The starting design was a 64-residue minibinder modelled against an exonuclease domain-containing protein from Paenibacillus.

Target sequence: MVNYIVLDLEFMCLRGRSGGDIIEIGAIKMTTNEANQGIIMTDLFHSYVKPERNPKVNAMTTALTGITQEDVDGASGFKDILSAFTNWIGDEPYYFIAWGPDDKYQLVRHCRERDLSLSWLMNYNDLQLQFTMLHGENSGNRFGLKRALEHLNLVFMGRPHQALDDALNTGRIFAHVYPKLTLTNNNAAEEPLYTSELVYSSGSGEEKNMPFSDLANMLGMVL

Starting design: MKLDEKDFDWAIAELPDEDDPDDVYYVVAIKHKATGKVVELEKNRFAPSVIEKLKKHGIEVLKQ

Predicted complex (target, then binder):
């Protein structure tokens, strides 16, 4: 049995940009159901994460994500939340599915800063990129999460910029396009060149100041 | 289909399993806001084990 871990993170906004400390993690566990040839959602994980580098939640972060100081003050730090998350993933083979590359970059950065293993961060696949290649024009514009749902005639479920809600909606897209995807095997522990200072983060993978073509070039340089 | 967020809402529908009468399965249901009537069911399922966590997250579950 193979699990698909659909992941979304929310970040502290610093200097008008997302990409500070991770403050929320939302994930959905999915698998294939051979009996009906569909995808089934089997579990979820949700937690706030106490920011360690800059512990005060600023007004911009709350305005974007709805996350308050009280939410993060009650949470465990990144190391403890990562341990709980990797235990929740379990022992079955798995792929990470995320809307964009930024969550991988930030997980690598957070683990390296804390001397934590990256061996768990494997088989990360950027669904935004694959969806954009399947359904996009030659414009270089990547689909935002809401636009991708609208393209599939799906109503957005829940509230945008909430980690679990964004993960749920990413999972719905994954279930629709799964037969057309080519998932890759990879491991962040084996990618030492993935040390570039990519400070760009969308939080939910939707709004960026950087053109998608520039982001794709930076990712190609790492590989 | 042109489902506009302003006219429609979503929930989880609980349905009896056709192959196991002692079991249920769960799917996304699209319902009309004004009437509460379900107009569409999505085909991808949620396992029973995740439903209590979804309820804690504030997602409505409609029992058939």
């Amino acid at each position: 049995m193979v699990n698909y871990i659909v992941l979304d993170l929310e970040f502290m906004c610093l200097r008008g940009r997302s990409g500070g400390d991770i403050i929320e993690i939302g994930a959905i566990k999915m698998t294939t159901n051979e009996a009906n040839q569909g995808i089934i959602m089997t579990d979820l994980f949700h937690s706030y994460v106490k920011p360690e580098r800059n512990p005060k939640v600023n007004a911009m972060t709350t305005a974007l994500t709805g996350i308050t100081q009280e939410d993060v003050d009650g949470a465990s730090g990144f190391k403890d939340i990562l341990s709980a998350f990797t235990n929740w993933i379990g022992d079955e083979p798995y792929y990470f599915i995320a809307w964009g590359p930024d969550d991988k970059y930030q997980l690598v950065r957070h683990c390296r800063e804390r001397d934590l293993s990256l061996s768990w961060l494997m088989n990360y696949n950027d669904l935004q990129l694959q969806f954009t290649m399947l359904h996009g024009e030659n414009s270089g514009n990547r689909f935002g999460l809401k636009r991708a749902l609208e393209h599939l005639n799906l109503v957005f479920m829940g509230r945008p910029h909430q980690a679990l809600d964004d993960a749920l909606n990413t999972g719905r897209i994954f279930a629709h396009v799964y037969p057309k995807l080519t998932l890759t095997n990879n491991n962040a522990a084996e990618e030492p060149l993935y040390t570039s200072e990519l400070v760009y983060s969308s939080g939910s993978g939707e709004e960026k100041n950087m053109p998608f073509s520039d982001l794709a070039n930076m990712l190609g340089m790492v590989l | 289909m042109k489902l506009d967020e302003k006219d429609f809402d979503w929930a989880i529908a609980e349905l009896p399993d056709e192959d196991d009468p002692d079991d249920v399965y769960y799917v996304v249901a699209i319902k009309h806001k004004a009437t509460g009537k379900v107009v569409e069911l999505e085909k991808n399922r949620f396992a029973p084990s995740v439903i209590e966590k979804l309820k804690k997250h504030g997602i409505e579950v409609l029992k058939q």

All structures and binding effects described here were inferred by computation, and none was measured.

Binder loop residues R45 and A47 formed backbone hydrogen bonds with the target strand at I39 and M41. The following binder helix laid V50, K53 and L54 against target L44, with H57 reaching target L164 and D165. Elsewhere, binder W10 rested on target M157, while binder E5 and E42 formed salt bridges with target K146 and R172, respectively. Each variant was compared with the working design, meaning the best design up to that point.

## Variant 1: A47P

With A47P in the binder loop, the design was predicted to bind worse. Alanine had contacted target T42 and hydrogen-bonded to the backbone of M41, whereas the proline variant could not be placed reliably. Proline lacks an amide hydrogen and restricts the backbone, either of which could disturb this pairing.

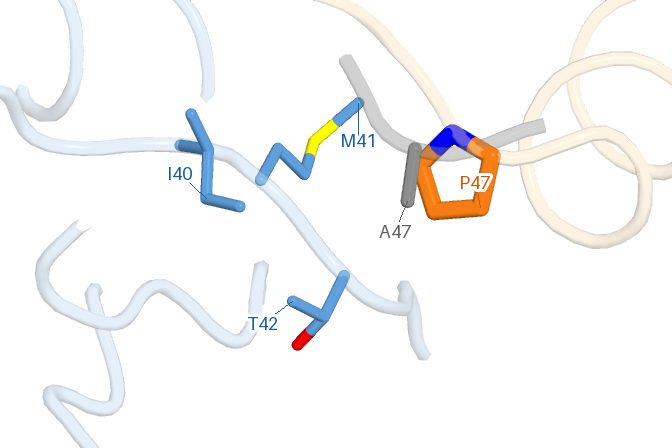
A47P beside target I40, M41 and T42, with the old side chain in gray, the new one in orange and target residues in blue. Here and below, any dashes link polar atoms that lie close in one sampled model; the text follows the consensus of the predictions, so the two can differ.

## Variant 2: D9E

D9E, in the binder's first strand, left predicted binding about the same. Aspartate had no consistent partner, and the longer glutamate only grazed target M157. The binder shifted, gaining contacts with target V155, M157 and R172 while losing others with I40, L44 and A175, a trade that may have balanced out. D9 was retained.

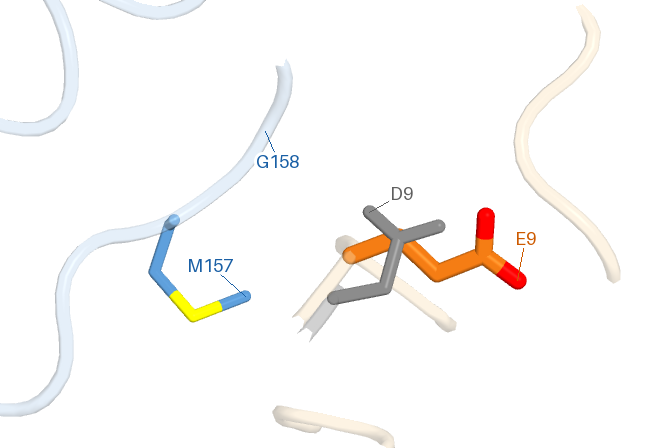
D9E near target M157 and G158, with the old binder laid onto the new pose.

## Variant 3: W10F

The modelled interface was essentially unchanged by W10F in the same strand. Phenylalanine preserved tryptophan's packing against target M157 and also reached G158, suggesting that a smaller aromatic ring could cover this loop comparably. The working design kept W10.

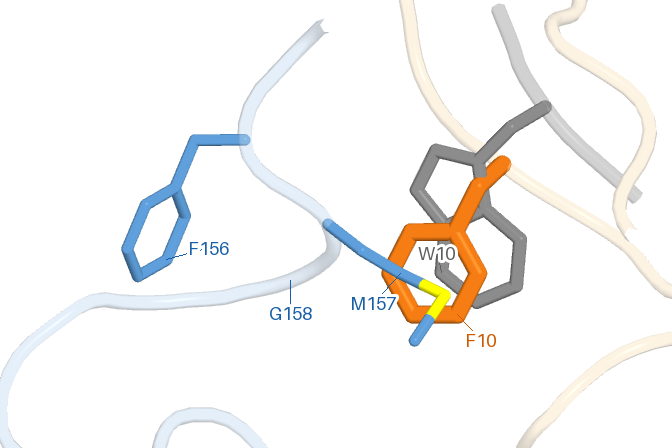
W10F beside target F156, M157 and G158.

## Variant 4: V50S

V50S, in the binder helix, caused the modelled interface to deteriorate. Valine had nestled against target T42, D43 and L44, but with serine no dependable pose emerged. The smaller, polar side chain probably could not replace that nonpolar packing.

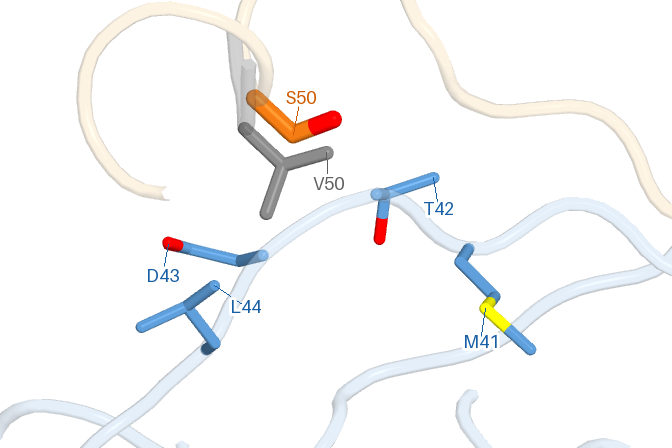
V50S alongside target M41, T42, D43 and L44.

## Variant 5: F46K

The loop substitution F46K was predicted to bind far worse. Phenylalanine had lain against target M41, and lysine left the binder's placement uncertain. A likely reason is the cost of holding a charge beside this hydrophobic side chain.

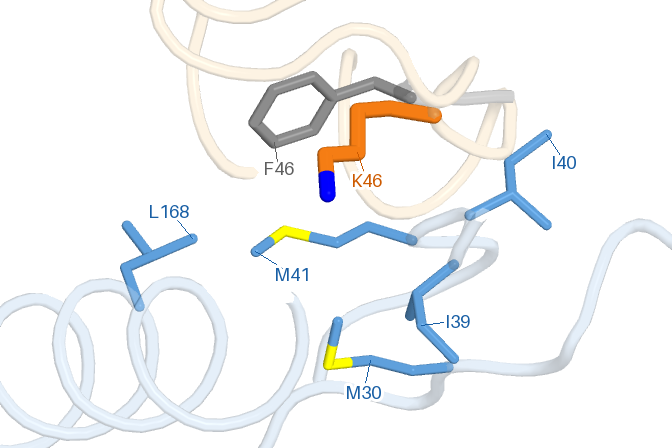
F46K near target M30, I39, M41 and L168, with the variant laid onto the earlier pose.

## Variant 6: E42R

The modelled interface deteriorated sharply with E42R in the binder loop. Glutamate had contacted target L154 and formed a salt bridge with R172; the variant had no well-defined position on the target. Reversing the charge presumably turned attraction to R172 into repulsion.

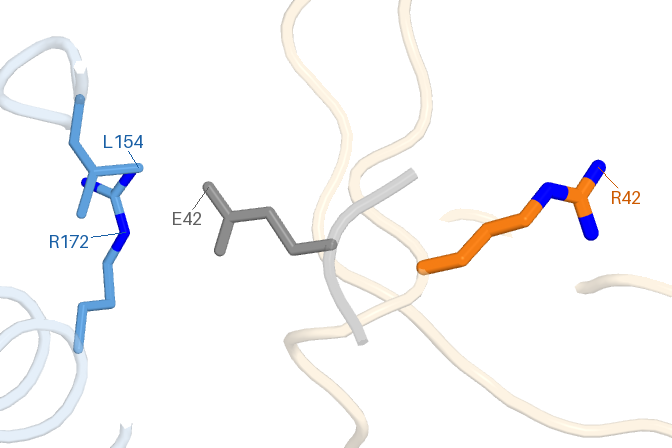
E42R beside target L154 and R172.

## Variant 7: V28W

With V28W in its second strand, the binder was predicted to bind far better. Valine had only brushed target M157, whereas tryptophan reached L168 and R172 on a target helix. Binder W10 also gained packing against target L168, N169 and R172. The larger hydrophobic side chain appeared to fill space that valine had left open, and this variant became the working design.

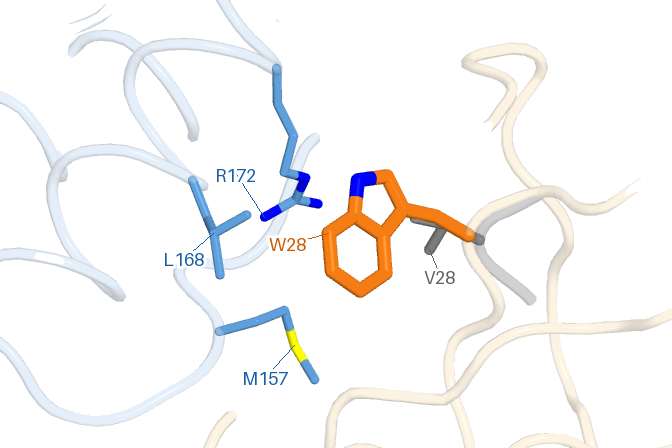
V28W among target M157, L168 and R172.

## Variant 8: F46V

F46V improved the modelled interface and was carried forward. Phenylalanine had packed against target M41, while valine only skimmed I40 and M41. Binder W28 exchanged its contact with target R172 for one with M41, and binder H57 gained packing against target L44 and H46 while losing its hydrogen bond to D165. Taken with F46K, this suggested that loop position 46 suited a nonpolar residue, with a smaller one letting other side chains settle.

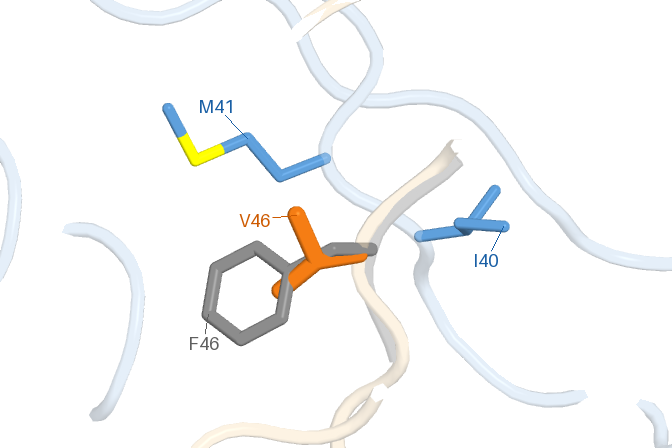
F46V next to target I40 and M41.

## Variant 9: A47E

Predicted binding was far worse after the loop substitution A47E. Like alanine, glutamate contacted target I40 and T42 and bonded to the M41 backbone. The losses lay in the adjoining helix, where binder S49 and K53 gave up hydrogen bonds to the target backbone at T42 and L44, and binder V50 parted from target M41. The longer, charged side chain may have unseated that helix.

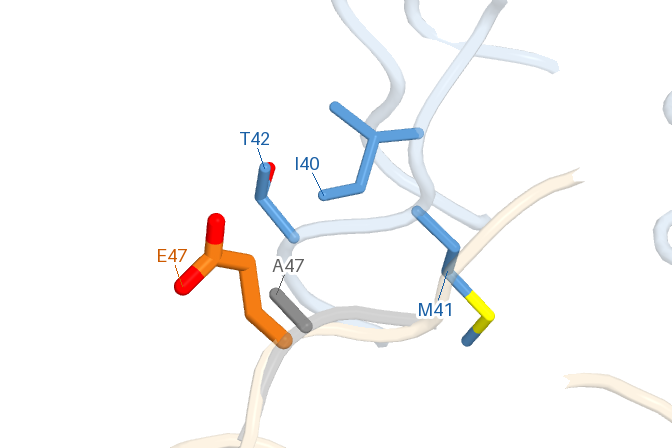
A47E alongside target I40, M41 and T42.

## Variant 10: E5Y

E5Y, in the binder's N-terminal loop, made little difference to predicted binding and was not kept. The salt bridge to target K146 gave way to glancing contacts with K146, V155 and F156, while binder W10 gained a hydrogen bond to target D165. The salt bridge may have contributed little, or its loss may have been offset.

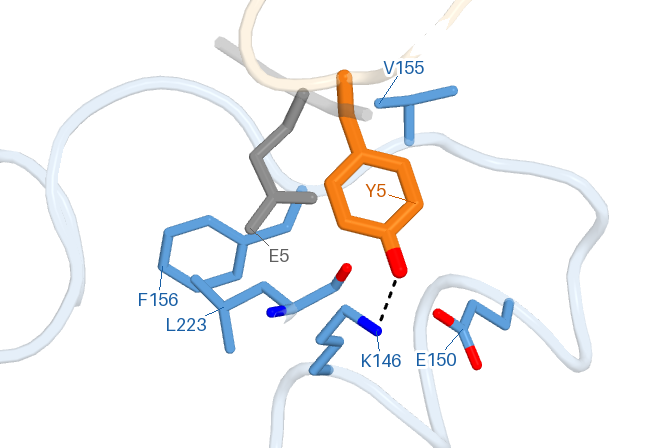
E5Y near target K146, E150, V155 and F156.

## Variant 11: K53F

The helix substitution K53F made the modelled interface deteriorate greatly. Lysine had formed a salt bridge with target D43, packed against L44 and hydrogen-bonded to the L44 backbone. With phenylalanine, no convincing bound arrangement was found, probably because the ring could supply neither the charge nor the hydrogen bond.

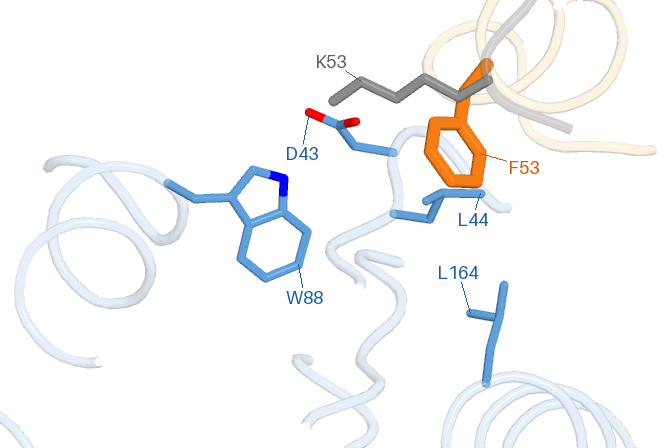
K53F near target D43, L44, W88 and L164, with the variant superimposed on the earlier pose.

## Variant 12: W28R

The W28R variant was predicted to bind much worse. Tryptophan had extended from the binder's second strand to target M41 and L168, whereas arginine left the pose unresolved. A positive charge was probably ill suited to this hydrophobic patch, particularly with target R172 nearby.

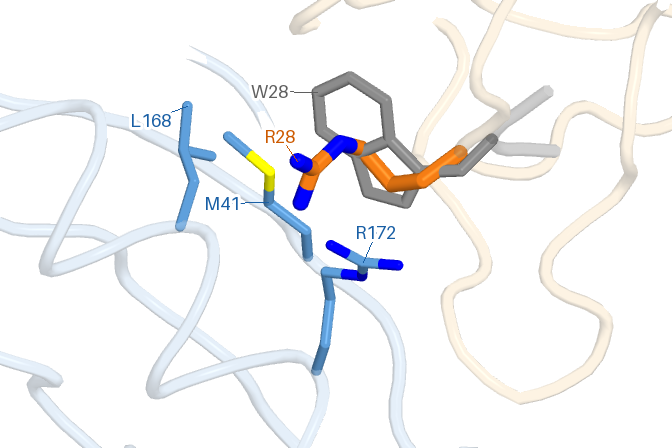
W28R beside target M41, L168 and R172.

## Variant 13: I30Y

Predicted binding held roughly level with I30Y, also in the second strand. Packing against target M157 was replaced by a hydrogen bond to R172. Binder H57 regained its bond to target D165 but left L44 and H46, and binder W28 lost contact with target M41. Gains and losses seemed to cancel, and I30 stayed.

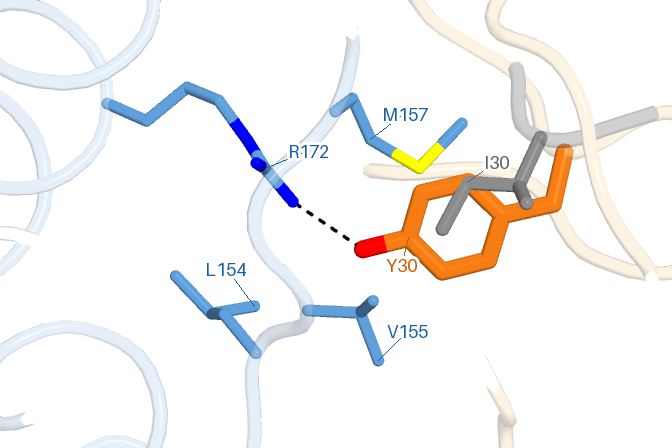
I30Y among target L154, V155, M157 and R172.

## Variant 14: V50H

V50H brought a large deterioration in the modelled interface. Valine had by then fitted against the target strand from M41 to L44, and the histidine variant could not be positioned with confidence. Together with V50S, this suggested that the helix needed a compact, nonpolar residue here.

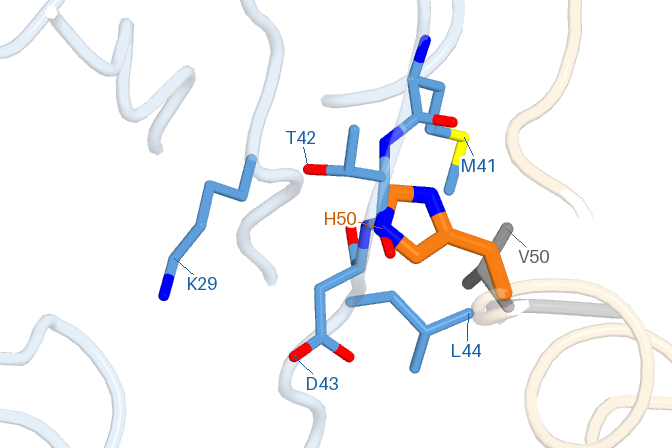
V50H beside target M41, T42, D43 and L44, with the variant overlaid on the earlier pose.

## Variant 15: N44I

With N44I in the binder loop, the design was predicted to bind better. Asparagine had made only marginal contact with target I39, R172 and A175, whereas isoleucine packed against M30, I39, M41 and R172. A branched hydrocarbon plausibly matched this largely nonpolar surface better than an amide.

Binder W10, E42 and K43 gained contacts with target D165, R172 and H176, respectively, while binder A47, S49 and V50 lost contacts with target I40, T42 and M41. N44I joined the working design.

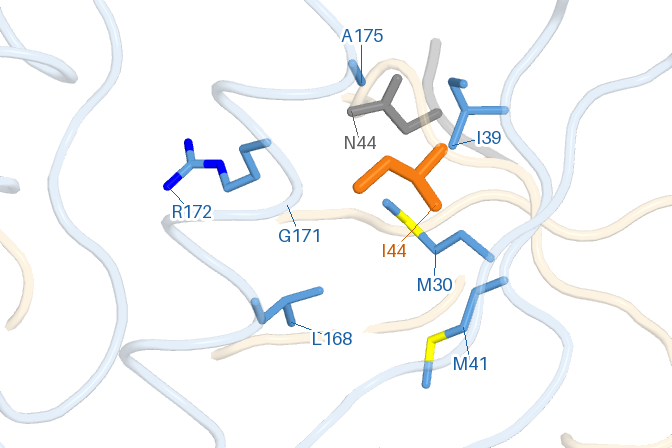
N44I among target M30, I39, M41, R172 and A175.

## Variant 16: D9E

D9E, now in a design carrying W28, I44 and V46, again had no appreciable effect on predicted binding. Both acidic side chains only grazed target M157, consistent with a peripheral position, and the substitution was not retained.

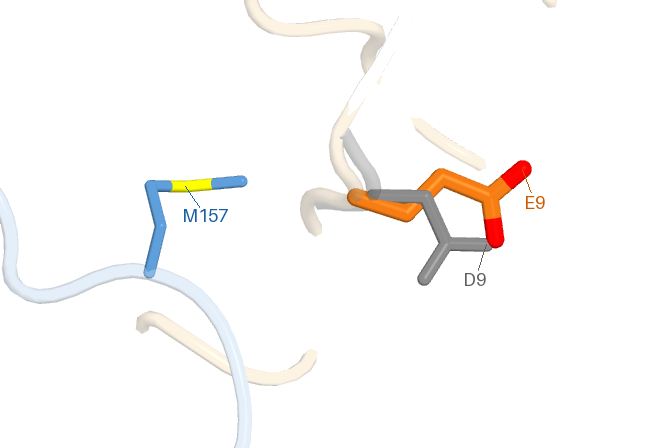
D9E next to target M157.

## Variant 17: W28L

The modelled interface improved with W28L, which was kept. Leucine maintained the contact with target M41 but not that with L168. Binder S49 recovered its hydrogen bond to the target T42 backbone, and binder V50 gained packing against target M41 and L44. With binder I44 now also on this patch, a medium-sized hydrophobic residue may have allowed the helix to sit more closely.

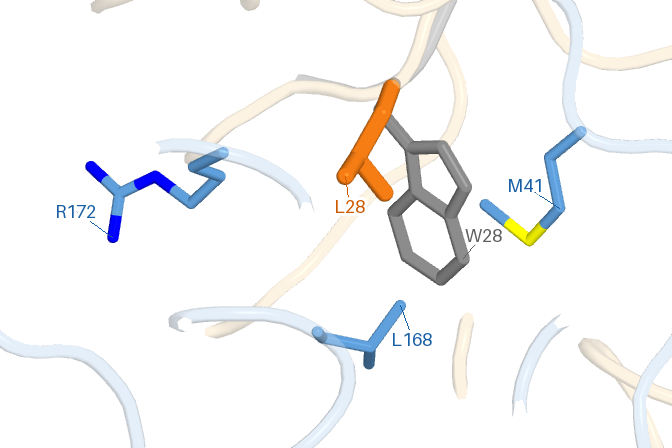
W28L near target M41, L168 and R172.

## The final design

The best design overall carried V28L, N44I and F46V relative to the start. It was predicted to bind far better than the starting design, and its interface was modelled with confidence.

Final design: MKLDEKDFDWAIAELPDEDDPDDVYYVLAIKHKATGKVVELEKIRVAPSVIEKLKKHGIEVLKQ

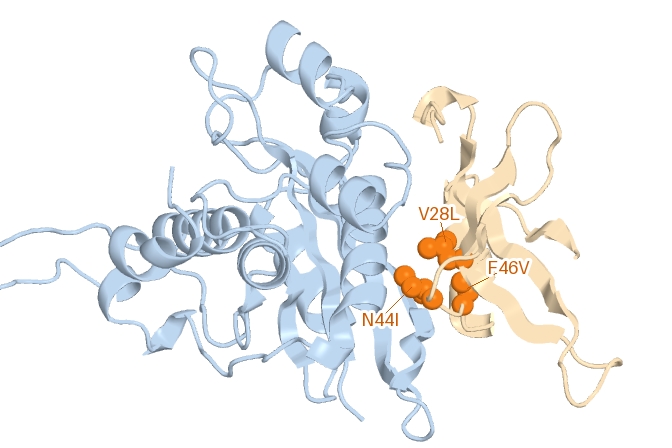
The final complex, with the target in pale blue, the binder in pale orange and side chains that differ from the start as orange spheres.

## What the target favored

The predictions favored backbone pairing with the target strand at I39 and M41, supported by hydrophobic packing around M41. Binder R45 and A47 supplied the pairing, with alanine preferred to proline or glutamate at 47. Isoleucine suited binder position 44, and valine suited 46 and 50. At binder position 28, they favored a hydrophobic side chain larger than valine, with leucine ahead of tryptophan once I44 and V46 were present.

Around this core, the predictions favored complementary charges, with binder E42 facing target R172 and binder K53 facing target D43. Binder positions 5, 9, 10 and 30 tolerated the substitutions tried, although position 10 was tested only before its contacts broadened. The changes to avoid, according to the predictions, were positive charge at binder positions 28, 42 or 46, proline or glutamate at 47, polar residues at 50, and phenylalanine in place of K53.